The target was a response regulator from Pseudomonadota, a type of protein used in bacterial two-component signalling. Its binding site was a largely helical surface on which acidic side chains bordered a patch of leucines and a phenylalanine.

Target sequence: MAGKTLMLVEDNVDDIELFKLALTLSNLDSDIMVARDGPDALAMLIGKEYGPLPDVILLDLKLPRLNGLDVLRAIKGNPRTRAIPVVILTTSGERSDLETAYEIGCNSYLRKPVDFSQFNDMVRDVHRYWLNLNTAPPTPGELT

Starting minibinder, 64 residues: DRNVKIIKKLVRVLISKGMSKERIAETLKQILKRNPDFDKKDVSDIFKEFFGDDDVFDKVLKQQ

In silico complex, binder last:
């Protein structure tokens, strides 16, 4: 059985490392793809060459070069990627971002906890639900 | 030791984020509470490695 893959779209190196440490501390087994800006995320997901797709995407809205809402829009607008669950994980101050993200079609919207114990709990809960409990629809590449 | 490497990396990242020595000690206490495989002595030694020989972590561990 192939392992599950989580994609993290996050520009802050410390937050990337804290996320990885939270997985390790919870003994969670998954592959992680990391993109540090919007264009890199889209190249990994929608680029010219066929590549592996993640089972869930955690997307920060506050990204360099390309707004995270535009990344979300590109993901949900492409038939190859639109079925991948996208969980927004952001510090964004909220109302219009929250409304727009759900209009585009995010699957969940989470605020980043500042406290590491809460961040650790959140990472465990997100991993447990989206990779272990949730049954996502098949992507076009998975039906073989 | 794998557990020692994890704790050292965590402490380095928390320092980089500007967390106070006291908050880092509280964080390590919570990790010890949730993860019995981590040795309290190892965590205390790592704390002293980063912050010197003061009793901040030992004091935090004694608090109920």
């Amino acid at each position: 059985m192939a392992g599950k893959t989580l994609m993290l779209v996050e520009d802050n190196v410390d937050d990337i490392e804290l996320f990885k440490l939270a997985l390790t501390l919870s003994n969670l087994d998954s592959d992680i793809m990391v993109a540090r800006d919007g264009p890199d995320a889209l190249a990994m997901l929608i680029g010219k060459e066929y590549g592996p797709l993640p089972d869930v995407i955690l997307l920060d809205l506050k990204l360099p070069r390309l707004n995270g809402l535009d990344v979300l829009r590109a993901i949900k607008g492409n038939p190859r990627t639109r079925a991948i669950p996208v969980v927004i994980l952001t510090t964004s101050g909220e109302r219009s971002d929250l409304e727009t993200a759900y209009e585009i079609g995010c699957n969940s919207y989470l605020r980043k906890p500042v406290d590491f114990s809460q961040f650790n709990d959140m990472v465990r809960d997100v991993h447990r639900y989206w990779l272990n409990l949730n049954t996502a629809p098949p992507t076009p590449g998975e039906l073989t | 030791d794998r557990n020692v490497k994890i704790i050292k990396k965590l402490v380095r990242v928390l320092i980089s984020k500007g967390m106070s020595k006291e908050r880092i000690a509280e964080t390590l206490k919570q990790i010890l509470k949730r993860n019995p495989d981590f040795d309290k002595k190892d965590v205390s030694d790592i704390f002293k490695e980063f912050f010197g020989d003061d009793d901040v972590f030992d004091k935090v561990l004694k608090q109920q």

All structures and binding effects described here were computed rather than measured, and may be mistaken. Each mutant was built from and compared with the reference, the best design up to that point.

## Mutant 1: Polar side chains

Following S16V+K17I+R34L+N35E, the target was predicted to be bound far worse than by the starting design. Binder Ser16 had hydrogen-bonded to target Asp14, while Lys17 and Arg34 had formed salt bridges with target Asp15 and Asp121. Hydrocarbon side chains can make none of these bonds, which may explain why no reliable binding arrangement emerged.

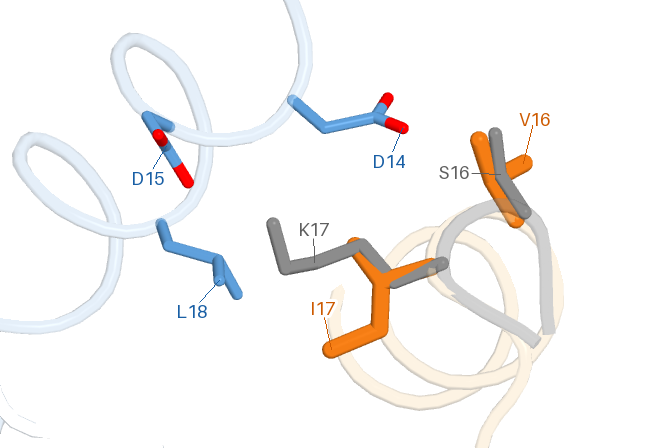
K17I and S16V overlaid on the earlier pose near target Asp14, Asp15 and Leu18, with old side chains gray, new ones orange and target residues blue. These views use one predicted model apiece and draw its polar contacts as dashes; the text counts only contacts that most of the models share.

## Mutant 2: Branched residues in helix 1

The thing to know about I6V+V13T was that it strengthened the modelled interaction. The shorter binder Val6 kept target Leu25 but gave up Thr24. Binder Thr13 lay against target Asp14 and Leu18 as valine had, and binder Leu14 gained contact with Leu18. Threonine's hydroxyl and methyl may have suited this boundary between charged and nonpolar surface, although neither swap was tested alone. Both were carried forward.

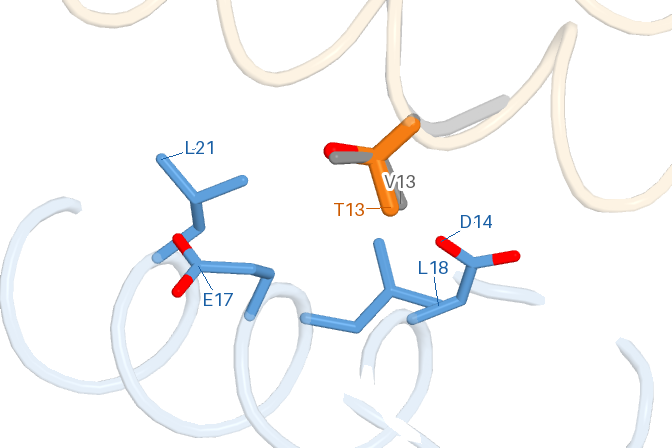
V13T beside target Asp14, Glu17, Leu18 and Leu21.

## Mutant 3: Position 27

The T27W mutant was expected to bind far less tightly than the reference. Binder Thr27 had rested against target Phe116. Tryptophan kept that contact and added Asp115, but binder Leu14 lost target Leu18, suggesting that the bulky ring disturbed the neighbouring fit.

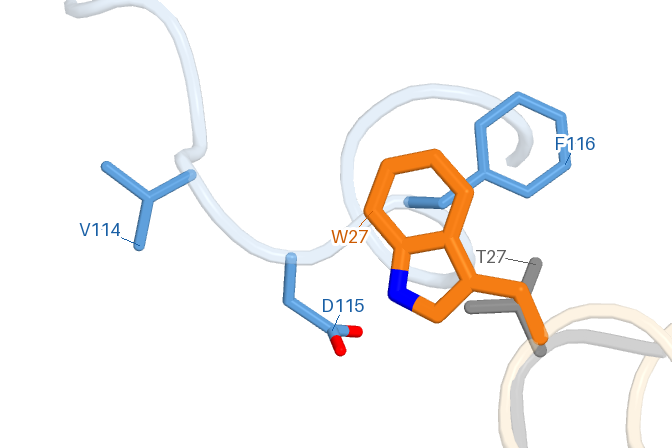
T27W beside target Val114, Asp115 and Phe116.

## Mutant 4: Position 23

The swap modelled here was R23H, and it appeared to enhance binding. Binder Arg23 had formed a salt bridge with target Asp115, whereas histidine made no persistent contact in this model. The contacts did not explain the gain. His23 joined the reference.

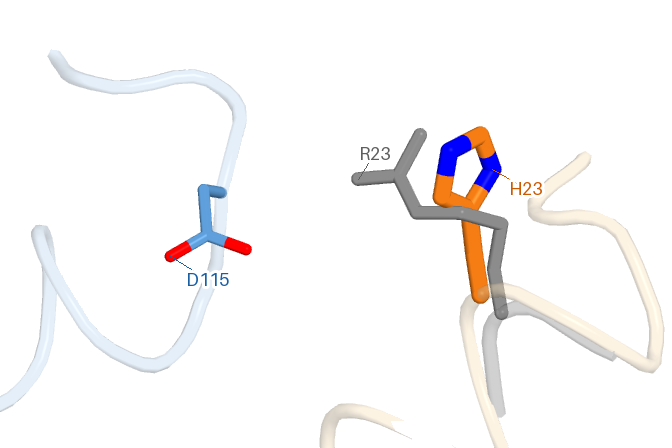
R23H near target Asp115.

## Mutant 5: Charges on two helices

S16R+E26K+Q30D+R34K left the design a stronger predicted binder. Binder Arg16 replaced a hydrogen bond to target Asp14 with a salt bridge, and Asp30 hydrogen-bonded to target Ser117, which glutamine had only grazed. Binder Lys34 kept the bridge to target Asp121 without arginine's close approach to target Arg124, plausibly easing repulsion. Binder Lys26 had no lasting contact, while Lys9 settled against target Glu17. No single swap could be credited, and all four were kept.

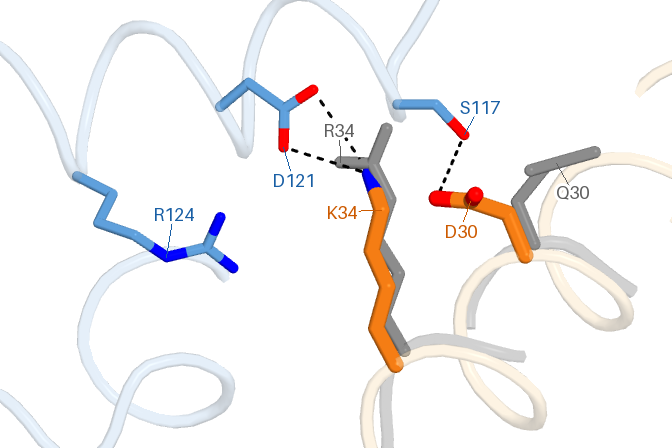
R34K and Q30D beside target Ser117, Asp121 and Arg124.

## Mutant 6: Helix 4

Incorporating K59R did not appreciably alter predicted affinity. Neither side chain engaged the target steadily, and the positive charge was conserved. The reference kept Lys59.

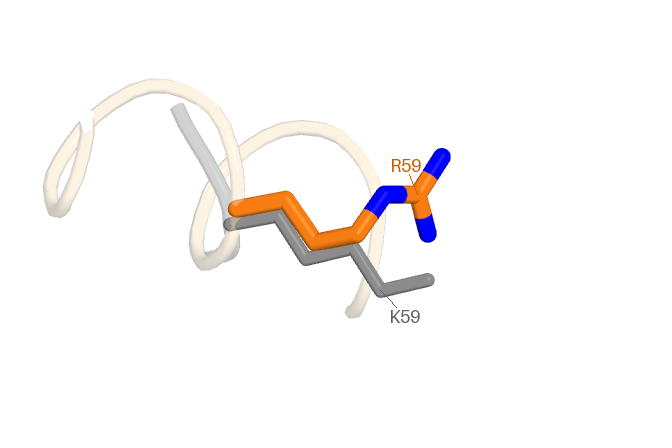
K59R, with no target residue near enough to draw.

## Mutant 7: Helix 1 and the next loop

After V6F+T13N+R16H+M19I, the target was predicted to be held much more weakly than by the reference. Binder Phe6 reached target Leu21 and Thr24 as well as Leu25, and Ile19 remained marginal. Contact with the target's acids thinned, however: binder Asn13 lost Asp14, His16 offered that residue a hydrogen bond in place of a salt bridge, and binder Lys9 no longer nestled against Glu17. These losses may have outweighed the wider nonpolar contact.

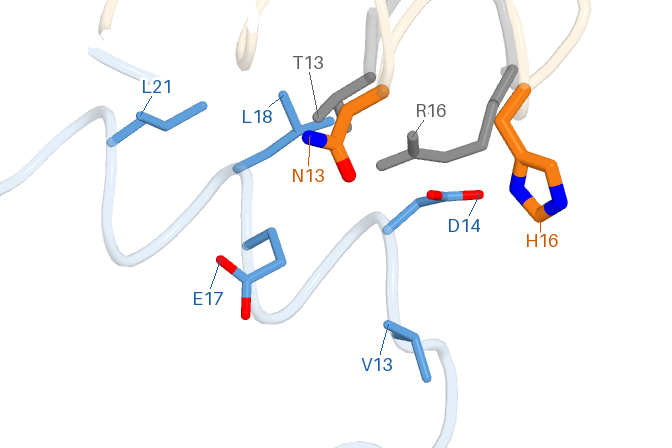
T13N and R16H near target Asp14, Glu17, Leu18 and Leu21.

## Mutant 8: Lysine at position 16

The point about R16K was that it left the computed interaction essentially unchanged. Lysine lay against target Asp14 and formed a salt bridge just as arginine had, so either cation seemed to serve. Arg16 stayed in the reference.

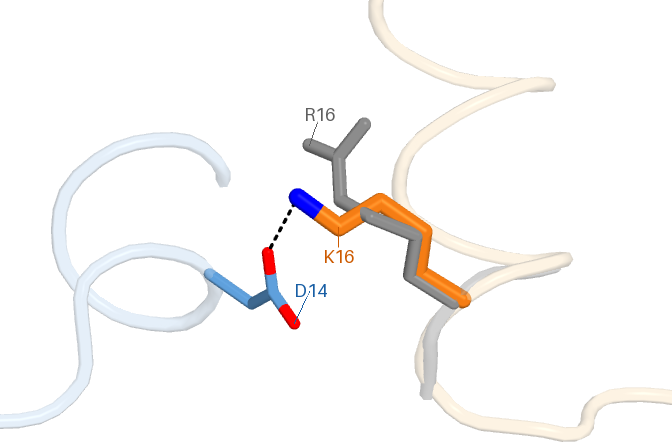
R16K beside target Asp14.

## Mutant 9: Larger side chains

The K9R+L10F+K34R+F38W mutant was expected to bind far less tightly than the reference. Binder Leu10 had fitted against target Leu21 and Phe116, and Phe38 against target Leu25, while the two lysines had bridged to target Glu17 and Asp121. Each swap added bulk, so crowding was a plausible cause, but the mutant could not be placed reliably enough to tell.

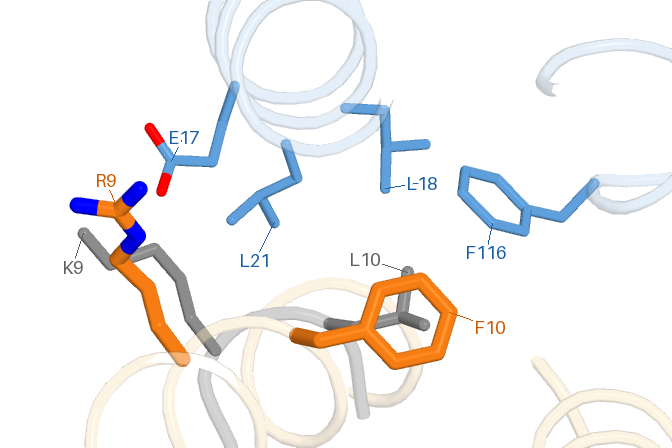
L10F and K9R near target Glu17, Leu18, Leu21 and Phe116.

## Mutant 10: Along helix 1

Modelled next was K9R+L14M+R16S+K17S, which appeared to impair binding severely. Binder Arg9 preserved the bridge to target Glu17, but Met14 only brushed target Leu18 and Phe116. Both serines hydrogen-bonded to target Asp14, Ser17 through a backbone bond. The salt bridges to Asp14 and Asp15 were gone, as was binder Lys17's contact with Leu18, so lost charge pairing and looser packing may both have contributed.

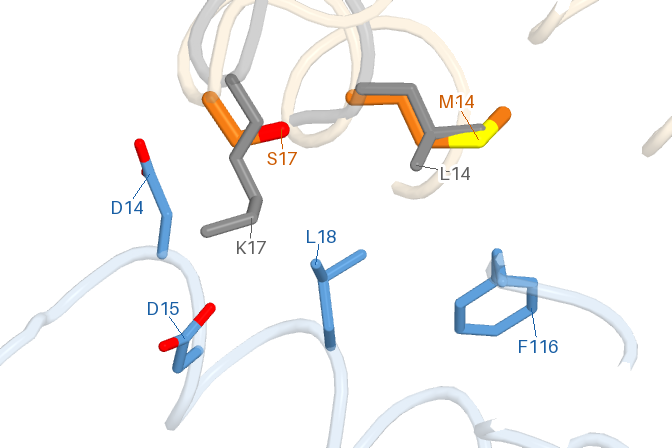
K17S and L14M near target Asp14, Asp15, Leu18 and Phe116.

## Mutant 11: Helix 1 and position 38

L14R+R16P+K17N+F38Q made the design a much weaker binder in the prediction. No dependable complex emerged. Polar groups had replaced binder Leu14 and Phe38, which had covered target Leu18 and Leu25, and the cations facing target Asp14 and Asp15 were removed. Proline, lacking a backbone amide hydrogen, may also have disrupted helix 1.

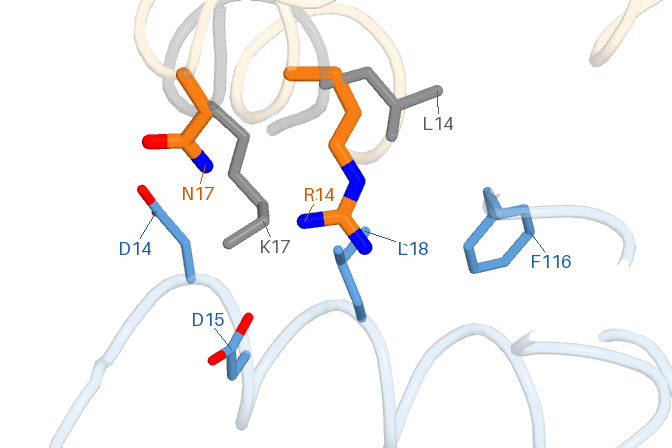
K17N and L14R overlaid on the earlier pose near target Asp14, Asp15, Leu18 and Phe116.

## Mutant 12: The rim and position 17

Incorporating R2W+K17Q+M19Y+N35D sharply reduced computed affinity. Binder Trp2 settled against target Thr24, Tyr19 hydrogen-bonded to the backbone of target Val114, and Asp35 stayed peripheral. Binder Gln17, however, traded the salt bridge to target Asp15 for a hydrogen bond, and Ile31 lost target Leu25. Additions at the rim apparently could not repay these losses.

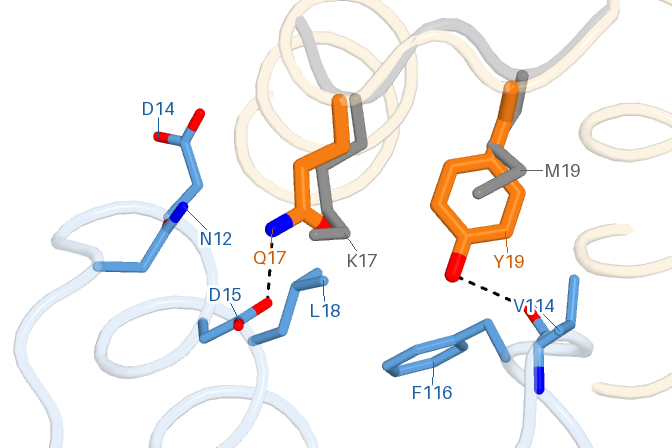
K17Q and M19Y near target Asp14, Asp15, Leu18 and Val114.

## Mutant 13: Helices 1 and 2

Following V6I+L14N+K17E+H23F, the target was predicted to be bound far worse than by the reference. The binder found no convincing position. Its Glu17 put a negative charge where lysine had paired with target Asp15, probably causing repulsion, and Asn14 removed a nonpolar partner of target Leu18. Binder His23, which lay against target Asp115 in the current reference, was also lost.

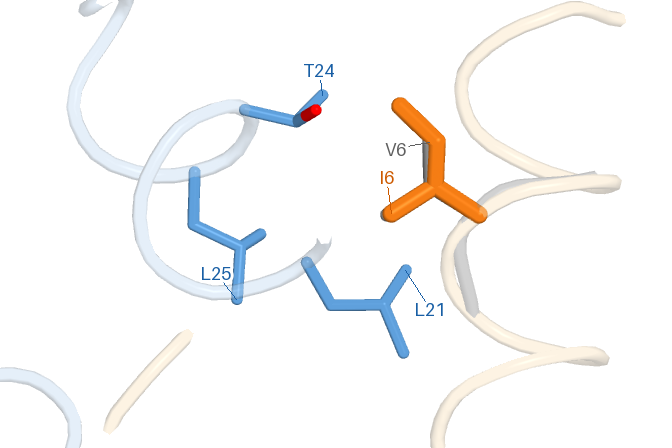
V6I overlaid on the earlier pose near target Leu21, Thr24 and Leu25.

## Mutant 14: Aromatics and an isoleucine

The main finding for V6F+T13Y+M19F+K34I was that it greatly weakened the modelled interaction. Isoleucine could not replace binder Lys34's bridge to target Asp121, and tyrosine may have been too large for Thr13's place against target Asp14 and Leu18. Without a trustworthy complex, both explanations remained tentative.

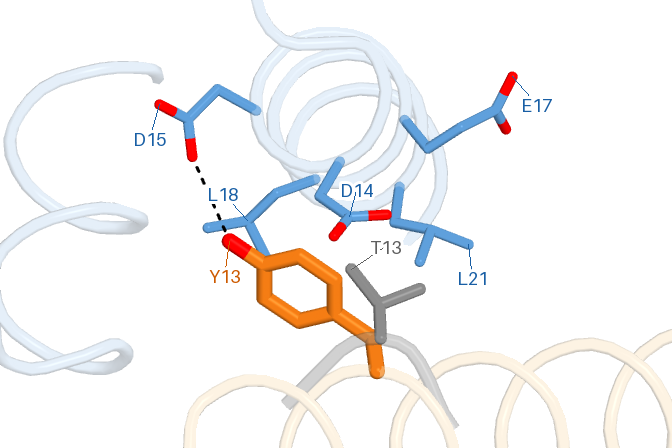
T13Y near target Asp14, Asp15, Glu17, Leu18 and Leu21.

## Mutant 15: Positions 39 and 57

The D39S+F57L mutant was expected to bind about as well as the reference. These binder positions, in a loop and helix 4, made no sustained target contact before or after. Neither swap was kept.

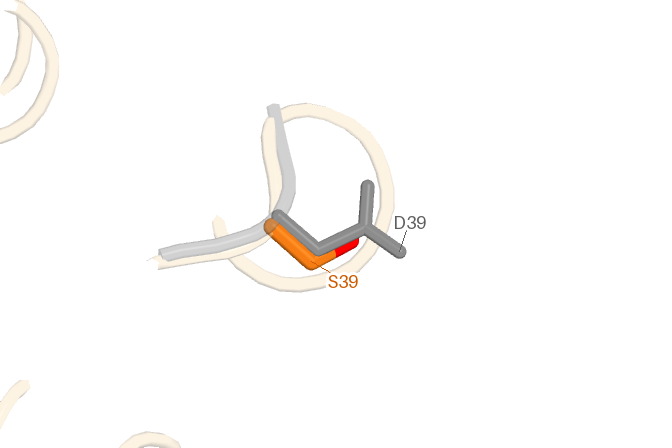
D39S, with no target residue near enough to draw.

## Mutant 16: Serine at position 16

Here R16S was modelled alone, and it appeared to leave binding largely unaffected. Serine exchanged the salt bridge to target Asp14 for a hydrogen bond, which seemed sufficient. This suggested that position 16 by itself explained neither mutant 5's gain nor mutant 10's loss. The reference retained Arg16.

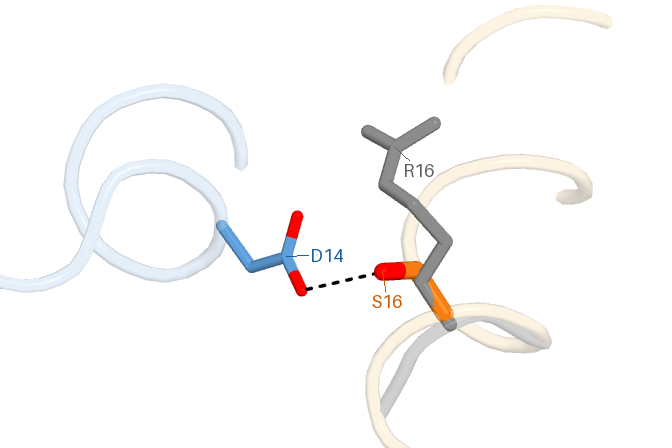
R16S beside target Asp14.

## The design and its site

The best design was mutant 5, which carried I6V+V13T+S16R+R23H+E26K+Q30D+R34K relative to the start. It was predicted to bind far better than the starting design, with a confidently modelled interface.

Final sequence: DRNVKVIKKLVRTLIRKGMSKEHIAKTLKDILKKNPDFDKKDVSDIFKEFFGDDDVFDKVLKQQ

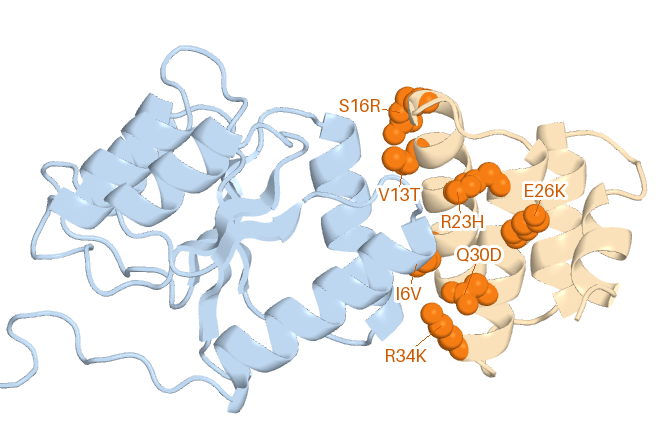
The whole final complex, with the target pale blue, the binder pale orange and side chains differing from the start as orange spheres.

The predictions favored a nonpolar centre in which binder Val6, Ile31 and Phe38 covered target Leu25, Leu10 met target Leu21 and Phe116, and Leu14 met target Leu18. Compact side chains suited binder positions 13 and 27, both threonine in the final design.

Around that centre, they favored binder lysines at 9, 17 and 34, facing target Glu17, Asp15 and Asp121, with binder Asp30 hydrogen-bonding to target Ser117. Every mutant that replaced Lys17 fared far worse, though each carried other swaps too. Not every target acid needed a salt bridge: binder position 16 accepted arginine, lysine or serine, and histidine outperformed arginine at 23.

The predictions argued against tryptophan at binder position 27 and, less specifically, against combinations that enlarged the central side chains, made the partners of the target's leucines strongly polar, or removed the positive charge at binder position 17 or 34.